Variants of a minibinder against a DUF1828 domain-containing protein from Bacillaceae

Target sequence: MSHDICGFNKAGNEICHIRFTMGDSNALIVYELFNASDYYAGVSGNGHSKEVSLPEAEKAMTGLNQLHRDNEPHDPNNEYLVYLRRELDNFFMSCLDTAQKEGSVRVSFA

Starting binder sequence: SEDMSAAGAMRRILIIALRLVRDAQELRRRGEMSDEEVDARLAVLKDLFSKMQNSGNPDNRRVAAELLPDYEAVVAAN

All structures and changes in binding described here were predicted by computation, and none was measured.

Round 1. The replacement N60->T altered a helix 3 residue of the binder that hydrogen-bonded to the backbone and side chain of target N71. Predicted binding was reduced, and the starting sequence remained the working design. Threonine only grazed N71, and binder A6 and M10 also lost packing, so the hydrogen bonds were apparently given up for nothing in return.

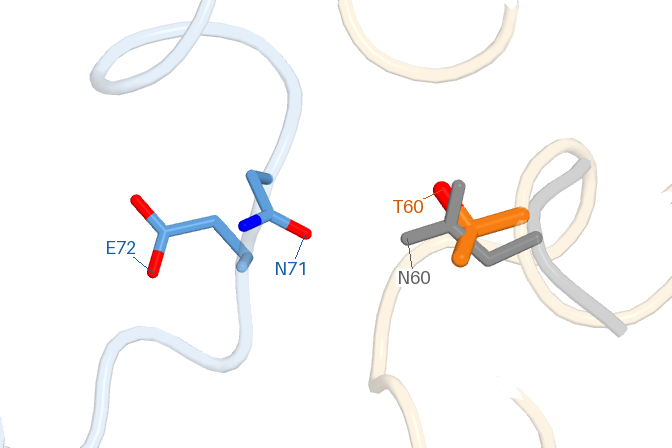
N60->T near target N71 and E72, with the old side chain in gray, the new one in orange and target residues in blue. These views use one predicted model apiece and draw its polar contacts as dashes; the text follows the consensus of the predictions, so the two can differ.

Round 2. N60->V changed the same partner of target N71, while S5->N changed a loop residue that brushed target Q66. Computed binding went up sharply, and the variant became the working design. V60 had no stable target contact and N5 only faint ones, but new hydrogen bonds linked the backbones of binder A6 and L48 to target D70 and S25, respectively. The benefit may have been indirect and could not be assigned to either replacement.

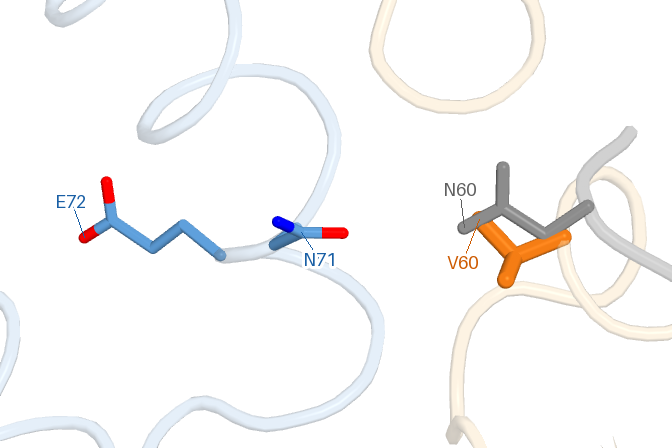
N60->V beside target N71 and E72.

Round 3. R12->Q, I13->L, I16->Y and R41->L were combined. In helix 1, R12 formed a salt bridge with target E32, I13 lay against target L28, I29 and E32, and I16 met target S37; in helix 2, R41 hydrogen-bonded to the backbone of target A41. The variant scored far below the working design. No reliable binding mode emerged, and the loss of the arginine interactions was one possible cause.

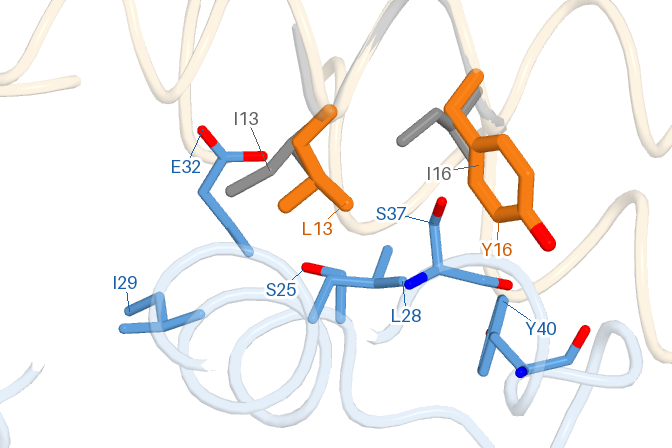
I13->L and I16->Y laid onto the earlier pose, with target S25, L28, I29, E32, S37 and Y40.

Round 4. R12->Y and R41->L replaced only the arginines that engaged target E32 and A41. Predicted binding was greatly reduced. The binder could not be placed with confidence even with I13 and I16 intact, suggesting that at least one arginine was needed.

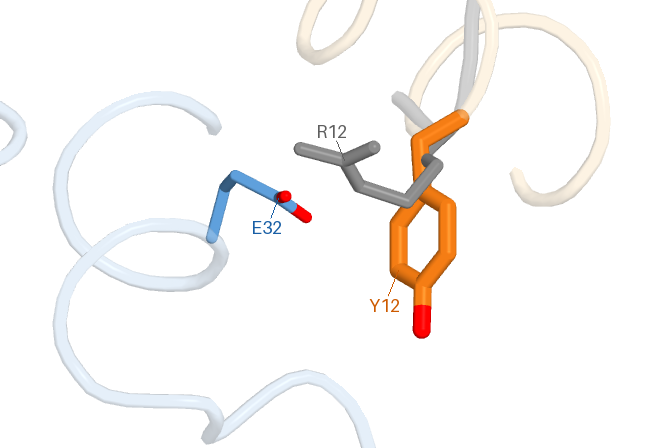
R12->Y laid onto the earlier pose, next to target E32.

Round 5. R41->Q was tested alone, at the residue that bonded to the backbone of target A41 and rested on target G42. Computed binding went down steeply. Glutamine still touched G42 but made no hydrogen bond to A41, probably because its shorter side chain could not carry a donor as far as the backbone carbonyl.

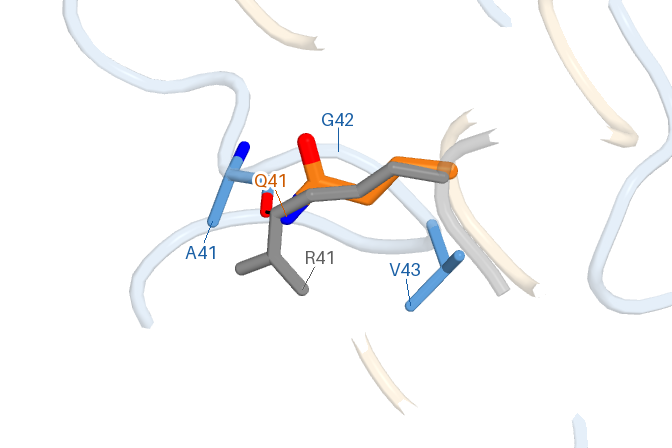
R41->Q with target A41, G42 and V43.

Round 6. D47->A replaced a helix 2 aspartate that hydrogen-bonded to target S25 while lying near the like charge of target D24. This variant scored far below the working design. No dependable complex was predicted. In this sequence, the bonds to S25 may have been worth more than relief from the repulsion.

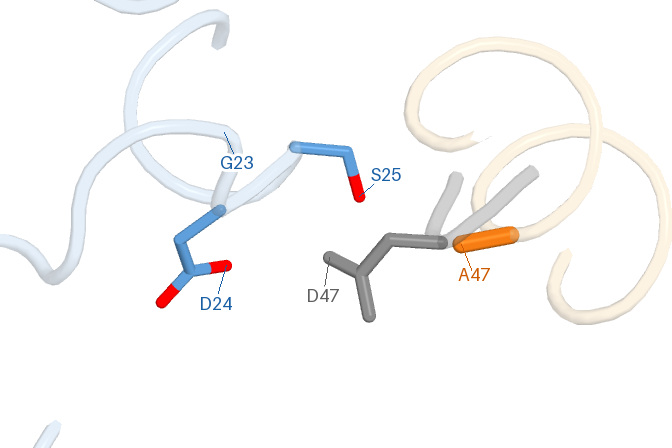
D47->A with target G23, D24 and S25.

Round 7. N57->F changed a loop residue that hydrogen-bonded to target N71 and the backbone of target D70, and touched target H74. A large reduction in predicted binding followed, and the binder's placement became uncertain. A phenyl ring cannot make the hydrogen bonds of an amide and was probably ill suited to this polar patch.

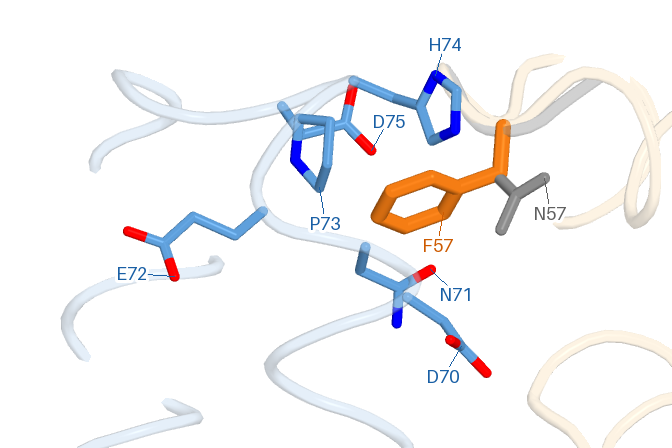
N57->F laid onto the earlier pose, with target residues D70 through D75.

Round 8. A6->T was paired with R12->M. A6 sat against target D70 and bonded to it through the backbone, while R12 formed the salt bridge with target E32. Computed binding went down. The binder adopted a different pose, with M12 on target L67 and T6 just reaching target L81, consistent with the salt bridge having helped to position helix 1.

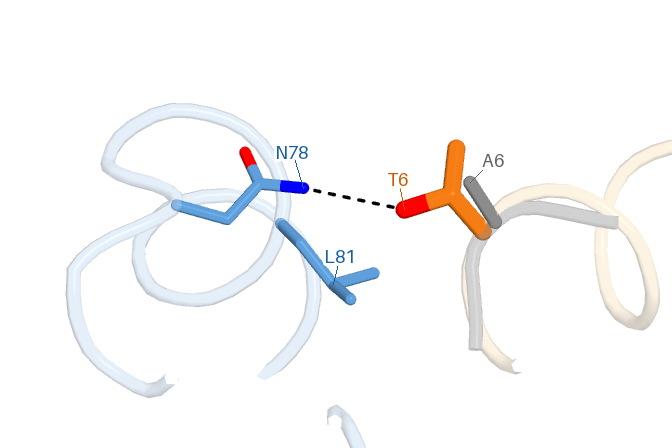
A6->T with target N78 and L81, the old binder laid onto the new pose.

Round 9. A6->N and G56->H replaced two small residues whose backbones bonded to target D70 and D75, respectively. Predicted binding was strongly reduced. N6 still met D70, but the pose shifted, H56 found no lasting partner, and binder N57 lost its bond to D70. Larger side chains may have disturbed the close approach of the two chains here.

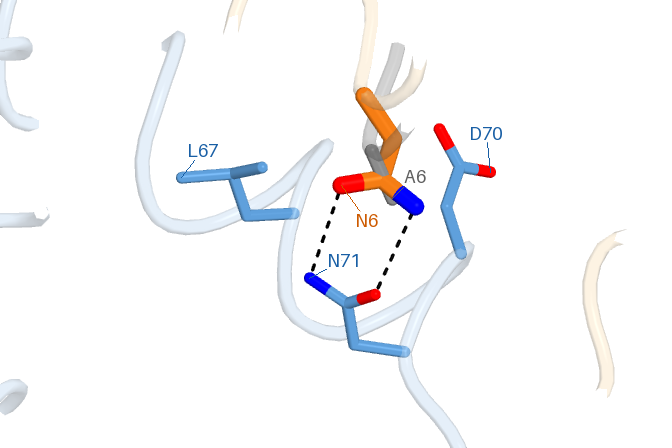
A6->N with target L67, D70 and N71.

Round 10. M4->S, A6->L, I13->N and R41->Y were made together. M4 had skimmed target Q66, A6 had met target D70, I13 had covered target L28, I29 and E32, and R41 had bonded to target A41. The result scored far below the working design and gave no trustworthy pose. A polar amide facing L28 and I29 was a plausible cause, as was the removal of R41, already costly in round 5.

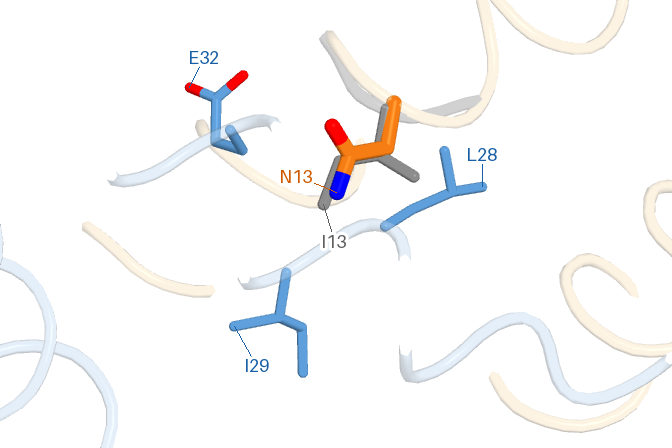
I13->N laid onto the earlier pose, with target L28, I29 and E32.

Round 11. L20->V shortened a helix 1 side chain that rested against target Y40. Predicted binding was improved, and the replacement was carried forward. Valine kept that contact, binder I16 gained packing against target L28 and Y40, and binder R41 reached target V43. The smaller residue probably let its neighbours settle closer to the target.

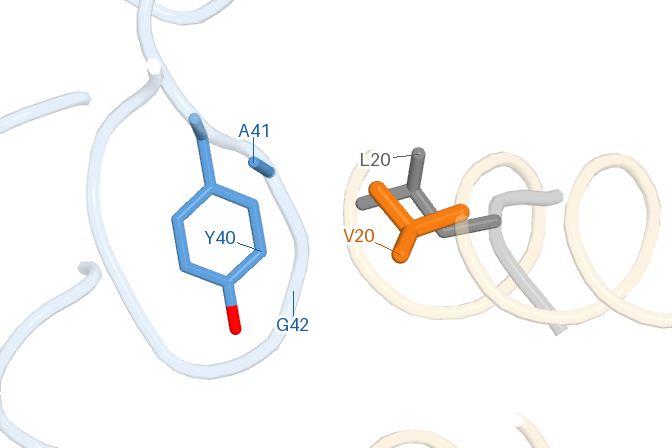
L20->V with target Y40, A41 and G42.

Round 12. R12->E reversed the charge of the residue paired with target E32. Computed binding went down by a wide margin. E12 still lay against E32, but the salt bridge was gone, and exchanging attraction for repulsion between two carboxylates was the likely reason.

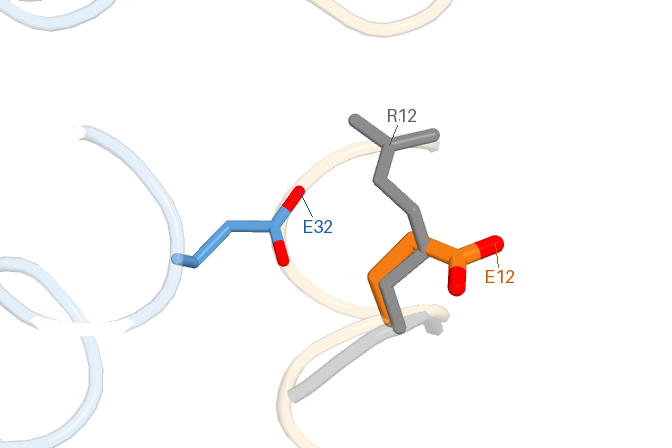
R12->E beside target E32.

Round 13. A9->K changed a helix 1 residue in light contact with target E32 and L67, and L48->F changed a helix 2 residue packed against target S25. The pair scored far below the working design. Yet K9 touched target E32, L33, G63 and L67 and hydrogen-bonded to target Q66, while F48 stayed on S25. These contacts did not explain the result, although burying a charge between leucines or crowding position 48 could have contributed.

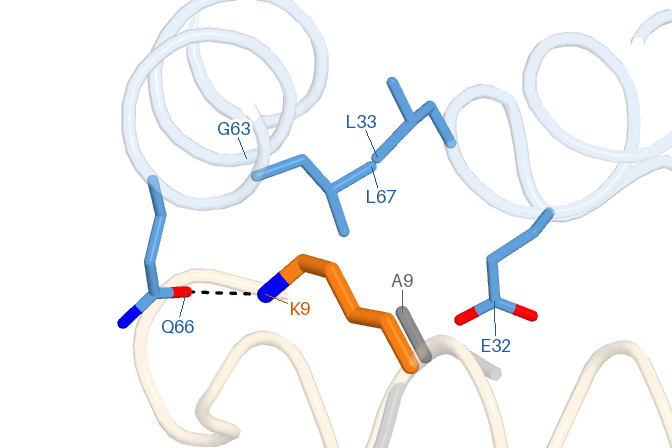
A9->K with target E32, L33, G63, Q66 and L67.

Round 14. This round combined N5->Q, V44->S, L48->S and N57->D. V44 and L48 both lay against target S25, with V44 also on target G23, while N5 and N57 made only marginal contacts around target D70. Predicted binding was much reduced, and no convincing pose was found. The serines may have removed too much nonpolar surface from helix 2, or D57 may have been repelled by D70.

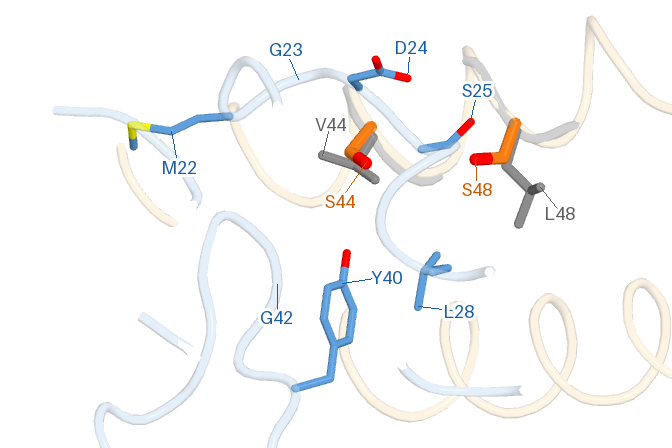
V44->S and L48->S laid onto the earlier pose, with target M22, G23, D24, S25, L28, Y40 and G42.

Round 15. I16->H and V44->Y were introduced where isoleucine met target L28, S37 and Y40 and valine met target G23 and S25. Computed binding went down markedly, leaving the geometry of the complex in doubt. Tyrosine may have been too large so near the target backbone, or histidine too polar beside L28.

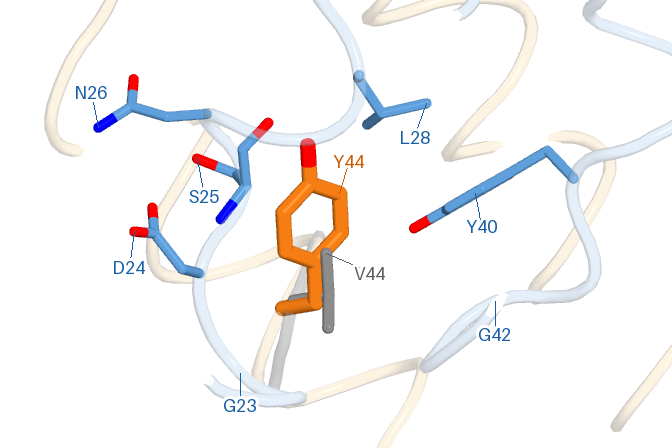
V44->Y laid onto the earlier pose, with target G23, D24, S25, N26, L28, Y40 and G42.

Round 16. N5->S, A9->I, I16->F and D47->H were made at once. N5 had grazed target Q66 and D70, A9 had scarcely reached target E32 and L67, I16 had contacted target L28, S37 and Y40, and D47 had bonded to target S25 near D24. The variant scored above the working design and took its place. S5 remained peripheral, I9 fitted against target L33, G63 and L67, and F16 kept the partners of I16. H47 retained the bonds to S25 and packed against D24. Added hydrophobic contact and relief of charge repulsion were both plausible reasons, but neither was isolated.

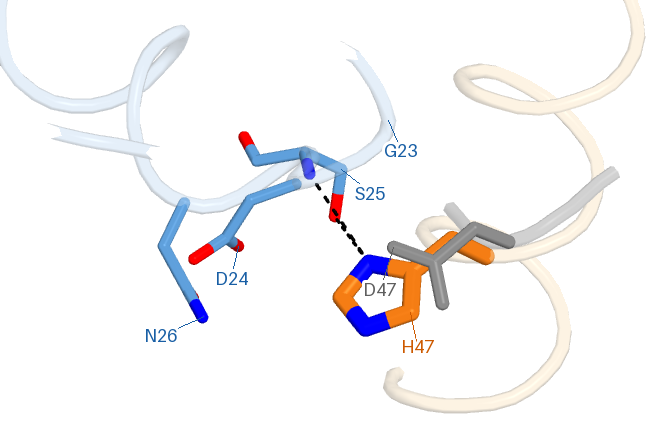
D47->H with target G23, D24, S25 and N26.

Round 17. I13->F was combined with A40->E, A43->L and V60->I. I13 sat on target L28, I29 and E32, whereas the other three only brushed target V43, G23 and N71, respectively. Predicted binding was greatly reduced. F13 kept the same partners and the other three packed more fully, but the backbone of binder L48 lost its bond to target S25. Crowding was possible, though the contacts gave no clear explanation.

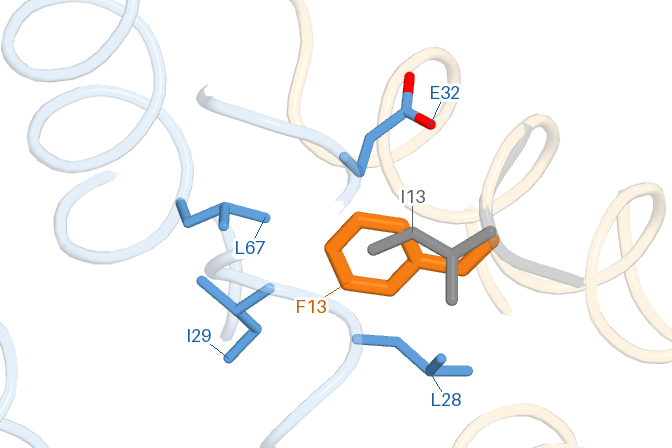
I13->F with target L28, I29, E32 and L67.

Round 18. I9->V and L48->I altered the residue on target L33, G63 and L67 and the leucine on target S25. Computed binding went down. V9 no longer reached G63, I48 lacked the backbone bond to S25, and binder H47 lost part of its hold on target D24 and S25. Either conservative replacement could have loosened the fit.

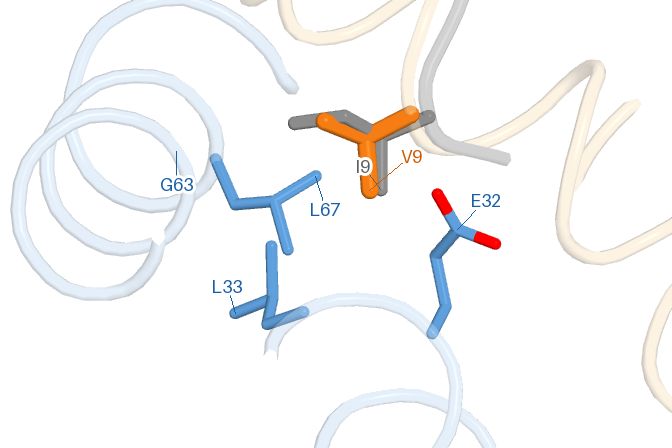
I9->V with target E32, L33, G63 and L67.

Round 19. H47->A replaced the histidine that lay against target D24 and hydrogen-bonded to target S25. Predicted binding was essentially unchanged, and the working design kept H47. Alanine hardly touched S25, and binder L48 also lost its contacts there. The contacts did not explain the contrast with round 6; perhaps the intervening changes in helix 1 had made this patch less important.

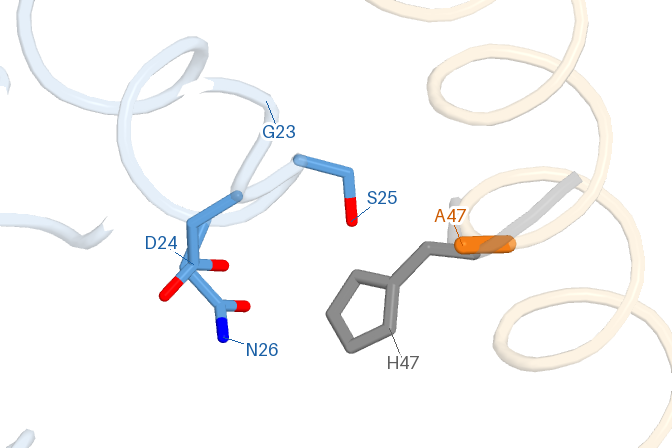
H47->A with target G23, D24, S25 and N26.

The best design was that of round 16, which scored far above the start in predicted binding. It carried A9->I, I16->F, L20->V, D47->H and N60->V, with position 5 returned to serine.

Final binder sequence: SEDMSAAGIMRRILIFALRVVRDAQELRRRGEMSDEEVDARLAVLKHLFSKMQNSGNPDVRRVAAELLPDYEAVVAAN

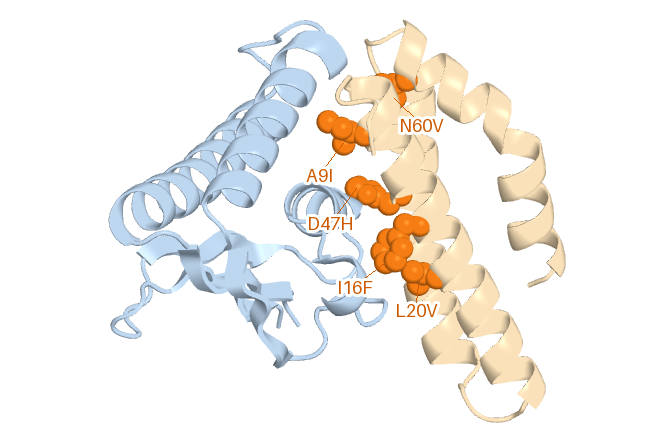
The final complex, with the target in pale blue, the binder in pale orange and side chains that differ from the start as orange spheres.

The predictions favored a hydrophobic face on helix 1 supported by two arginines. Binder R12 supplied a positive charge for target E32, and binder R41 supplied a long hydrogen-bond donor for the backbone of target A41; single replacements of either were very costly. The preferred hydrophobic face had isoleucine at 9 against target L33 and L67, isoleucine at 13 against target L28 and I29, phenylalanine or isoleucine at 16 against target L28, S37 and Y40, and a compact valine at 20 against Y40. Of these, only the valine was tested in isolation.

On helix 2, the predictions favored moderately sized nonpolar residues, V44 and L48, by target G23 and S25. Histidine at 47 offered hydrogen bonds without a negative charge beside target D24, although alanine served about as well in the final sequence. Near target D70 and N71, the higher-scoring designs had small residues at 6 and 56, asparagine at 57 and valine at 60.

The clearest things to avoid, by these computations, were an acidic residue facing target E32, loss of the arginine at 41 and phenylalanine at 57. Combined replacements argued more tentatively against lysine at 9, polar residues on the hydrophobic face, and aromatic bulk at 13, 44 or 48. Additional contacts alone did not ensure better predicted binding.